# Shaping a nanobody against archaeal SepF

The target is the archaeal cell division protein SepF, possibly a single domain of it: MQKESEKTIYLKAYPIKSYEEVKKVKDDVQAGNIVIIRFTPLVKKSLDELSKSVEELYKFVMSTGGDIARLGEDRIVITPPGIRIYREGGLKY

The starting binder is a nanobody: EVQLVESGGGLVQPGGSLTLSCAASGFYVVLNDMAWYRQAPGKKRELVAAITLPGSTKYMDSVKGRFTISRDNAKNSVYLQMNSLRAEDTAVYYCARLENGTTRVESWGQGTLVTVSS

The predicted pose of the binder on its target:
């Protein structure tokens, strides 16, 4: 296989302020992009909305084969299929 | 100023149940991999159960079916329901915040003692 990628993959970073903005995050990742969200505005409004947003994004990556992780104390990274977040050791049980 | 405060330990007879609680401050439980470890006298500290960032759970083999890790994001807390307790479960139980997707512990609680004795 010698074909090069023809599509730009963007790394998109932006704040989210409400649970309703999770749809935009999912759309951006579905388009093949890496998304970093800053959740500080969301959690200042509602911890419950943060919890719902994280749970929905997790279900999304499980269904698509992407990945999700905390990035520092105030950001989350979400990836499309084929882009994994490296974890030294990983959780093993 | 990350703090993890365990409670709920105590003396219980074999076959009994206990619920351990871990109140977290300085960070959000929903965004973190969290775990319970235990350390019996003379033994090394071992991972008992973990709940991952999105909420999936993992257990050591000897506690599967008996222990349940859970969290309450609104109370910023993690729990360990321990049923069908055995003498071998006697240990100090520690709540832990894990480094992003690993078994490396970023923060420990002070521990709560569980004694299973007839």
């Amino acid at each position: 296989m010698q074909k090069e990628s023809e599509k730009t993959i963007y790394l998109k970073a932006y704040p989210i302020k409400s649970y309703e903005e999770v749809k935009k995050v999912k759309d951006d990742v579905q388009a093949g992009n890496i998304v970093i969200i800053r959740f500080t505005p969301l959690v200042k409004k509602s911890l419950d909305e943060l919890s719902k947003s994280v749970e929905e994004l997790y279900k999304f990556v499980m269904s698509t084969g992407g990945d999700i992780a905390r990035l520092g104390e105030d950001r989350i990274v979400i990836t499309p299929p084929g882009i994994r977040i490296y974890r030294e050791g990983g959780l093993k049980y | 100023e990350v703090q993890l405060v365990e409670s709920g330990g105590g003396l219980v007879q074999p076959g009994g149940s206990l619920t351990l609680s871990c109140a977290a401050s300085g960070f959000y439980v929903v965004l973190n991999d969290m775990a319970w470890y235990r350390q019996a006298p003379g033994k090394k500290r071992e991972l008992v159960a973990a709940i991952t960032l999105p909420g999936s759970t993992k257990y050591m083999d000897s506690v599967k079916g008996r222990f349940t890790i859970s969290r309450d994001n609104a109370k910023n807390s993690v729990y360990l329901q321990m049923n069908s307790l055995r003498a071998e479960d006697t240990a100090v139980y520690y709540c832990a915040r894990l480094e992003n997707g690993t078994t490396r512990v970023e923060s420990w609680g002070q521990g709560t003692l569980v004694t299973v004795s007839s």

The site on SepF spans a helical face (including F39, V43, L47, L50, V54 and Y58), strand residues I68, A69, R70 and I76, and loops carrying E73 and R87 through Y93. Initially, the binder's CDR1 loop lies against the helical face, CDR2 reaches target Y58 and Y93, and CDR3 meets target R70, E73 and L91. Numbering is sequential along each chain and follows no antibody scheme.

Every structure and every effect on binding here comes from computation, and none has been measured.

## 1. T52->D and S56->R

Do T52->D and S56->R, both in CDR2, strengthen or weaken the complex?

Prediction: They do neither, so the starting design remains the current lead.

Binder T52 only grazes target L91, and S56 has no steady partner. Both new side chains rest against target Y93, but added contact need not bring a net gain.

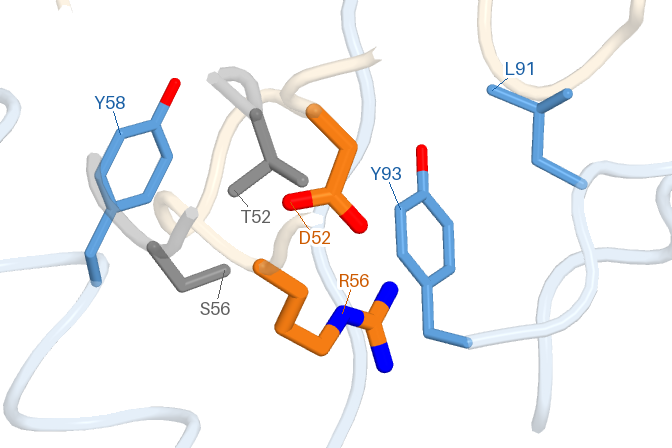
T52->D and S56->R near target Y58, L91 and Y93, with old side chains gray, new ones orange and target residues blue. The close-ups each come from a single predicted structure, whose polar contacts are dashed; the text goes by what most predictions agree on, which may be fewer bonds.

## 2. L98->D and E106->D

Is this binder improved by L98->D and E106->D in CDR3?

Prediction: It appears not; binding worsens, and the mutant is set aside.

The shorter acid at binder position 106 keeps its salt bridge to target R70. Position 98 stops brushing target L91 and Y93, and binder T103 leaves L91, so lost nonpolar contact may be the cost.

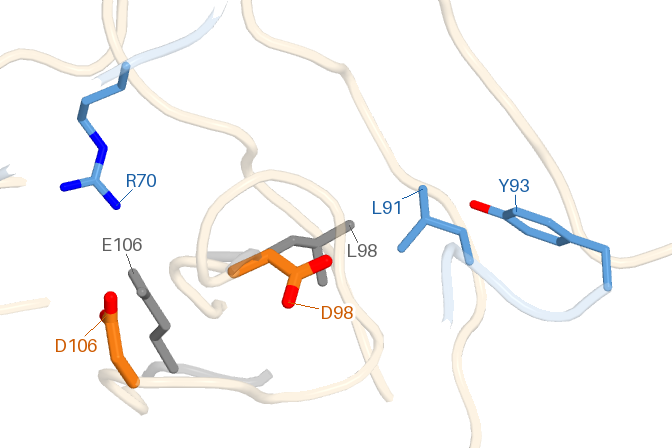
L98->D and E106->D beside target R70, L91 and Y93.

## 3. Y28->G and T103->I

If Y28->G and T103->I went into the binder, would the complex be more or less stable?

Prediction: Much less stable. The current lead stays.

In CDR1, Y28 covers target F39, V43 and L47, while T103 in CDR3 touches target L91. The mutant cannot be placed reliably, so its contacts are unknown. Removing an aromatic ring from a hydrophobic patch is a plausible cause, though neither substitution is tested alone.

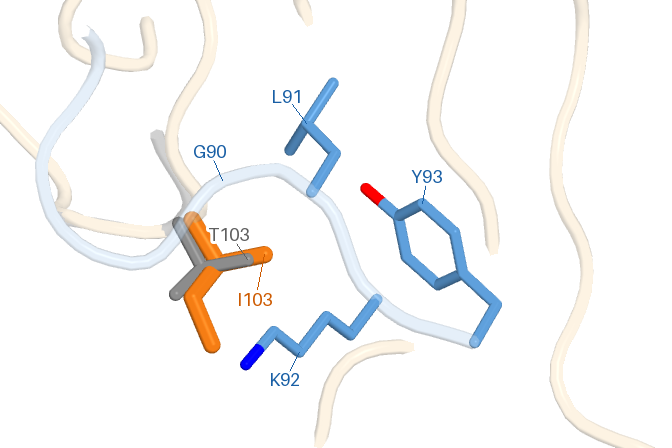
T103->I overlaid on the earlier pose, with target G90, L91, K92 and Y93.

## 4. T52->D and L53->M

Is the interaction likely to be reinforced by T52->D and L53->M in CDR2?

Prediction: Yes, likely reinforced. This mutant becomes the current lead.

Binder L53 hardly reaches target V54, whereas the longer, flexible methionine settles against V54, Y58 and I76. Binder D52 has no steady contact. Elsewhere, binder E99 gains target R87 and E88, while T103 releases target L91. The methionine's hydrophobic fit is an appealing explanation, but the gain belongs to the pair.

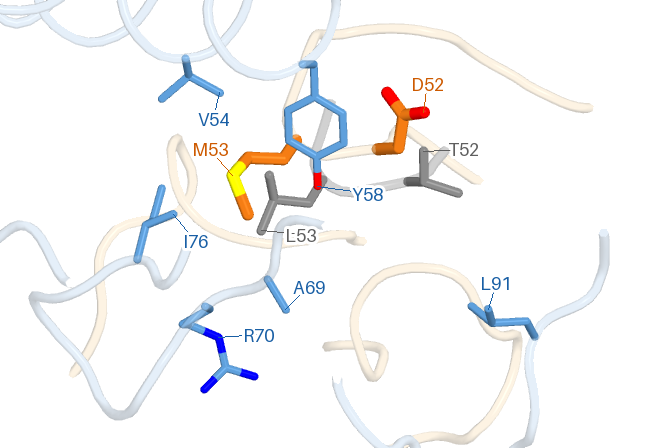
L53->M and T52->D with target V54, Y58, I76 and L91.

## 5. S56->R and N100->G

Which word fits binding with S56->R and N100->G: stronger or weaker?

Prediction: Weaker. Neither substitution is kept.

In CDR3, N100 sits on target A69 and hydrogen-bonds to the backbone of R70, while its own backbone bonds to target R87. Glycine retains only a glancing contact with R87. Binder position 56 has no steady partner before or after, which points toward the missing asparagine.

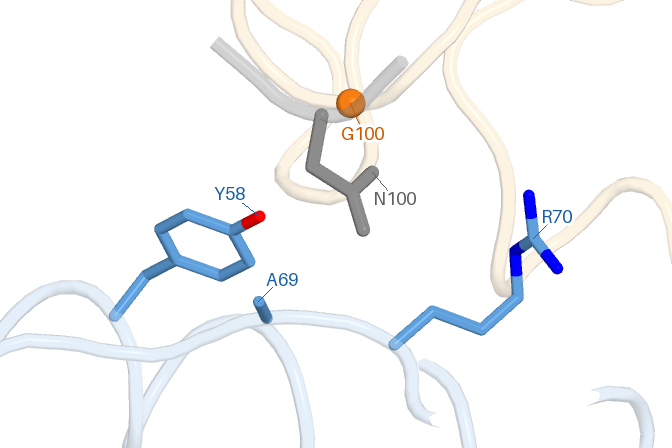
N100->G near target Y58, A69 and R70.

## 6. M53->Y and N100->D

Do M53->Y and N100->D strengthen or weaken the complex?

Prediction: They weaken it greatly, and the current lead stands.

The tyrosine abandons methionine's contacts with target V54, Y58 and I76 for I68, A69 and R87. Binder D100 loses the asparagine's hydrogen bonds, the pose shifts, and binder E99 leaves target R87 and E88. A rigid ring, a new charge or both may disturb the fit.

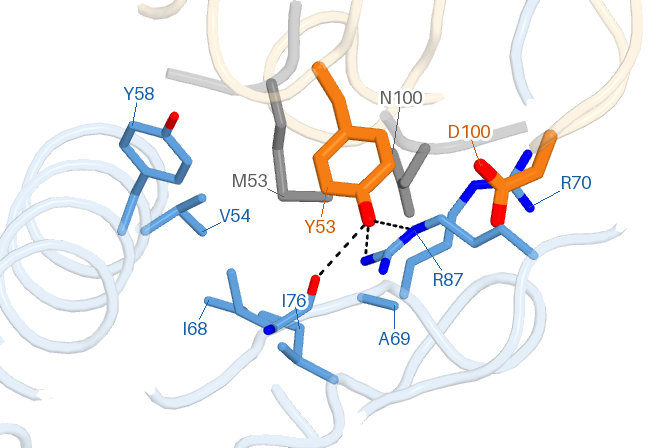
M53->Y and N100->D among target V54, Y58, I68, A69, R70 and R87.

## 7. L31->Y and R104->S

Is this binder improved by L31->Y in CDR1 and R104->S in CDR3?

Prediction: It appears not; binding worsens sharply, and both are dropped.

Tyrosine keeps leucine's contacts with target F39, L50 and I76 and extends to R70, E73 and D74. However, serine only skims target E88 and G89, where arginine rests, and binder E99 and N100 lose hydrogen bonds to the target backbone. The larger CDR1 footprint apparently cannot offset a loosened CDR3.

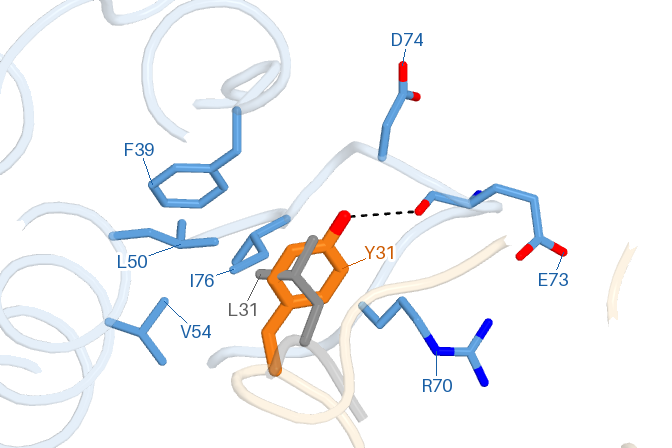
L31->Y with target F39, L50, R70, E73, D74 and I76.

## 8. E99->N and N100->D

If E99->N and N100->D went into CDR3, would the complex be more or less stable?

Prediction: Far less stable. The current lead is unchanged.

Binder E99 hydrogen-bonds to the backbone of target E88 and G89, while N99 finds no steady partner. Binder D100 gains a salt bridge to target R87 but loses the bond to R70's backbone, and binder T102 and R104 also lose contacts. Moving the acid along by one residue seems to unravel more than a salt bridge repays.

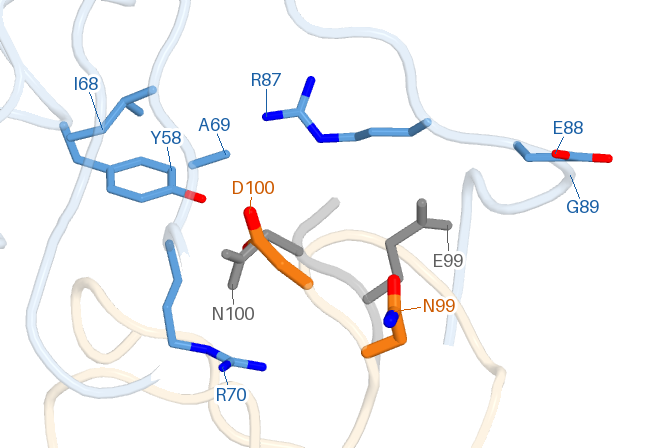
E99->N and N100->D beside target A69, R70, R87, E88 and G89.

## 9. D33->P and R104->D

Is the interaction likely to be reinforced by D33->P in CDR1 and R104->D in CDR3?

Prediction: No, likely badly undermined. The mutant is discarded.

Binder position 104 loses target E88 and G89, the pose moves, and binder M53 leaves target V54. The new aspartate may be repelled by E88. Neither residue at binder position 33 has a steady contact here, although proline could distort CDR1.

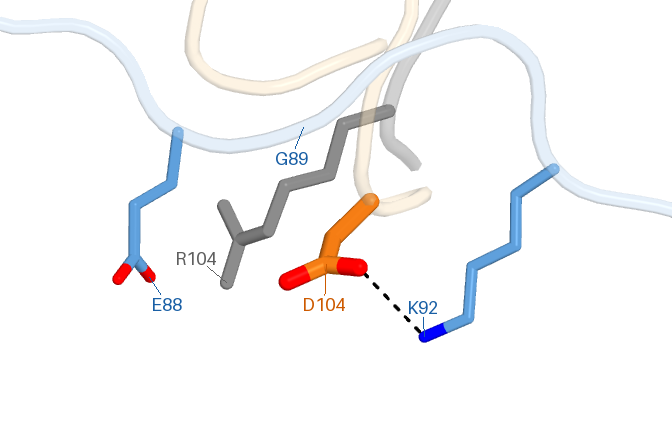
R104->D near target E88, G89 and K92.

## 10. N32->W and R104->K

Is binding stronger or weaker with N32->W in CDR1 and R104->K in CDR3?

Prediction: Much weaker, so the current lead holds.

Tryptophan still leans on target R70 but lacks asparagine's hydrogen bond. Lysine preserves the positive charge yet loses target E88 and G89. The binder shifts, breaking its R97 salt bridge to target E73. Either tryptophan's bulk or the loss of arginine's broad, flat tip could be responsible.

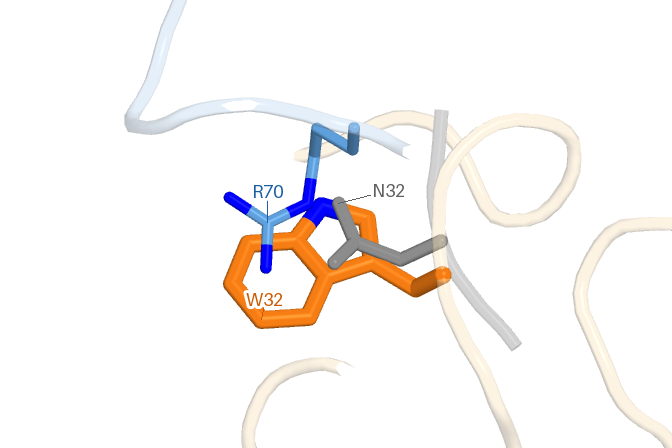
N32->W beside target R70.

## 11. Y28->R and E99->G

Do Y28->R and E99->G strengthen or weaken the complex?

Prediction: They weaken it severely, and neither goes forward.

In a shifted pose, binder position 28 trades target V43 for L47 and a hydrogen bond to S51. Glycine loses glutamate's hold on target R87 through G89, and binder T102 and R104 leave G89 too. A charge on the hydrophobic face and reduced loop contact may both hurt.

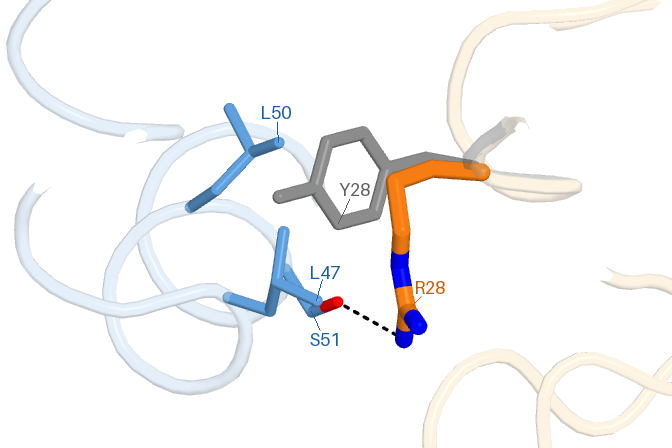
Y28->R with target L47, L50 and S51, the old binder overlaid on the new pose.

## 12. F27->M and P54->G

Is this binder improved by F27->M in CDR1 and P54->G in CDR2?

Prediction: It appears so. Both join the current lead.

Binder position 27 only grazes target E73 either way. Proline lies against target E55 and Y58, whereas glycine scarcely meets Y58, but neighbouring binder M53 now reaches target I68. A more flexible backbone may let the methionine settle better, though the direct contacts do not explain the gain.

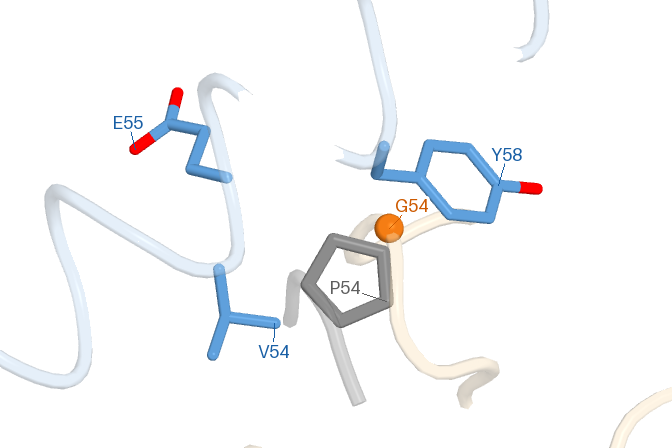
P54->G near target V54, E55 and Y58.

## 13. L31->Y and R97->K

If L31->Y and R97->K went into the binder, would the complex be more or less stable?

Prediction: Much less stable. The mutant is set aside.

Tyrosine again spreads from the target's hydrophobic F39 and I76 to R70 and E73. In CDR3, lysine keeps the salt bridge to target E73 but no longer lies against R70. These contacts hardly explain so large a drop. Both mutants carrying Y31 fare poorly, hinting that it is too large or polar here.

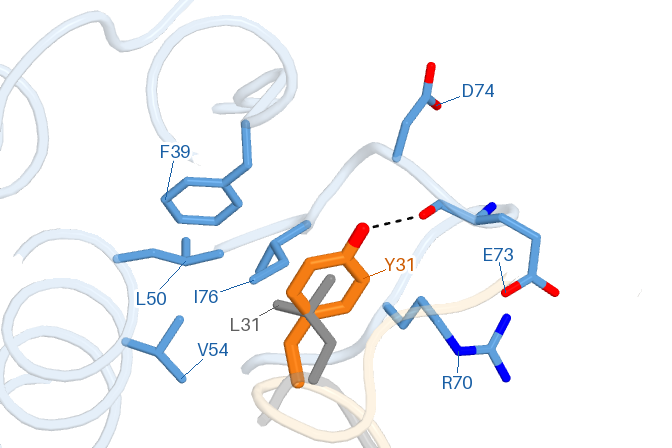
L31->Y among target F39, V54, R70, E73 and I76.

## 14. G26->N and M53->L

Is the interaction likely to be reinforced by G26->N in CDR1 and M53->L in CDR2?

Prediction: No, likely left as is. The current lead keeps G26 and M53.

Binder position 26 stays at the fringe of target E73. Leucine holds target Y58 and I68 while giving up V54 and A69. In this setting, another aliphatic side chain seems able to stand in for methionine.

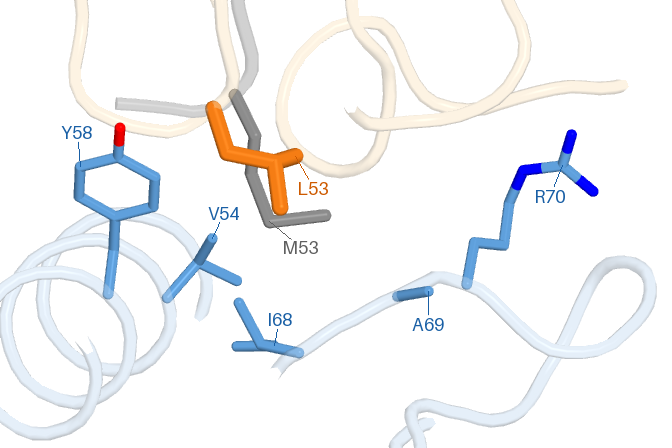
M53->L with target V54, Y58, I68 and A69.

## 15. N32->Q and M53->K

Which describes binding with N32->Q and M53->K: stronger or weaker?

Prediction: Far weaker. Both are dropped.

Glutamine preserves the hydrogen bond to target R70. Lysine keeps only target Y58, losing V54, I68 and A69, and binder N100 detaches from target A69 and R70. Placing a charge in a hydrophobic patch is the likelier problem, although the longer glutamine may contribute.

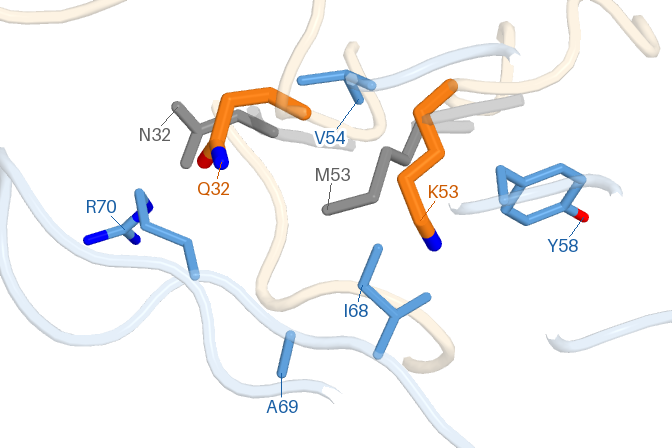
M53->K and N32->Q near target V54, Y58, I68, A69 and R70.

## 16. S56->R and G101->N

Do S56->R in CDR2 and G101->N in CDR3 strengthen or weaken the complex?

Prediction: They strengthen it, and this mutant becomes the current lead.

Unlike serine, binder R56 hydrogen-bonds to target Y58 and rests on Y93. Binder N101 lies against target R87, and its backbone hydrogen bond moves from target K92 to L91. Binder D52 gains target Y93, while E99 gives up its hold on the target loop. Earlier mutants with R56 bring no gain, so any benefit from it probably depends on its surroundings.

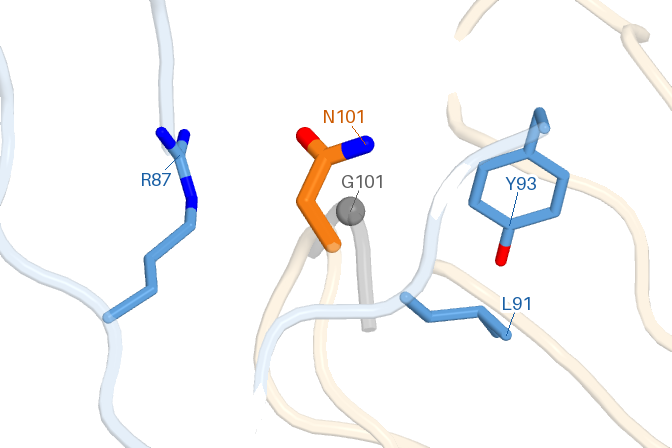
G101->N beside target R87, L91 and Y93.

## 17. G54->P and K58->I

Is this binder improved by G54->P and K58->I in CDR2?

Prediction: It appears not; binding worsens greatly, and the current lead stays.

Proline regains contact with target Y58, while isoleucine meets target Y93 in place of lysine's contact with L91. Binder D52 and D33 lose their hydrogen bonds to target Y58 and Y93, respectively. A stiffer loop or the new isoleucine may disrupt this polar network.

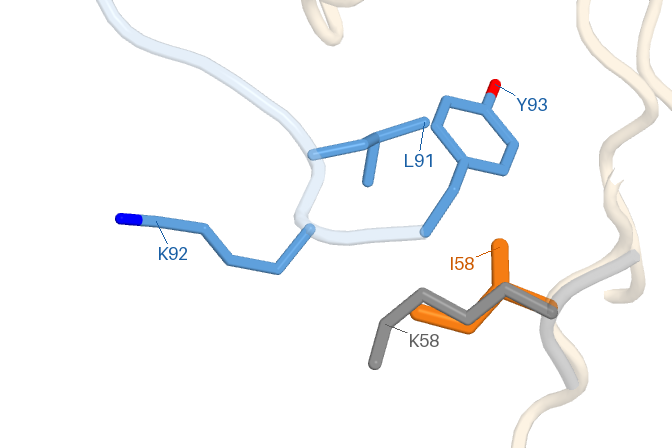
K58->I near target L91, K92 and Y93.

## What SepF wants from a binder

The best design is mutant 16, carrying F27->M, T52->D, L53->M, P54->G, S56->R and G101->N. It is predicted to bind far better than the start, with a confidently modelled interface.

Its sequence is: EVQLVESGGGLVQPGGSLTLSCAASGMYVVLNDMAWYRQAPGKKRELVAAIDMGGRTKYMDSVKGRFTISRDNAKNSVYLQMNSLRAEDTAVYYCARLENNTTRVESWGQGTLVTVSS

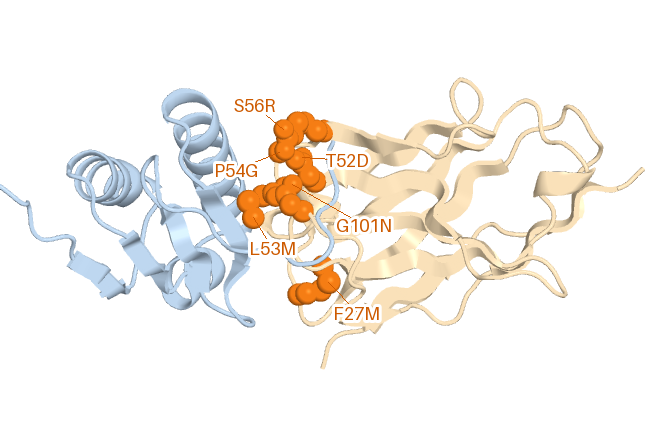
The final complex, with the target pale blue, the binder pale orange and side chains that differ from the start as orange spheres.

The predictions favor hydrophobic cover for the target's helical face and adjoining strands: aromatic Y28, compact V30 and L31, and methionine or leucine at binder position 53, next to a flexible G54.

Around that core, they favor well-placed polar groups. Binder N32, N100 and E106 engage target R70, and binder R97 pairs with target E73. Binder D33, D52 and R56 hydrogen-bond to the target's tyrosines Y58 and Y93, while binder N101 and T103 pair with the backbone of the target loop.

The predictions disfavor mutants with glycine or arginine at binder position 28, bulky aromatics at 31, 32 or 53, lysine at 53, replacements for E99, N100 or R104, or P54 combined with I58. Because every substitution arrives with a partner, these single-position preferences remain inferences.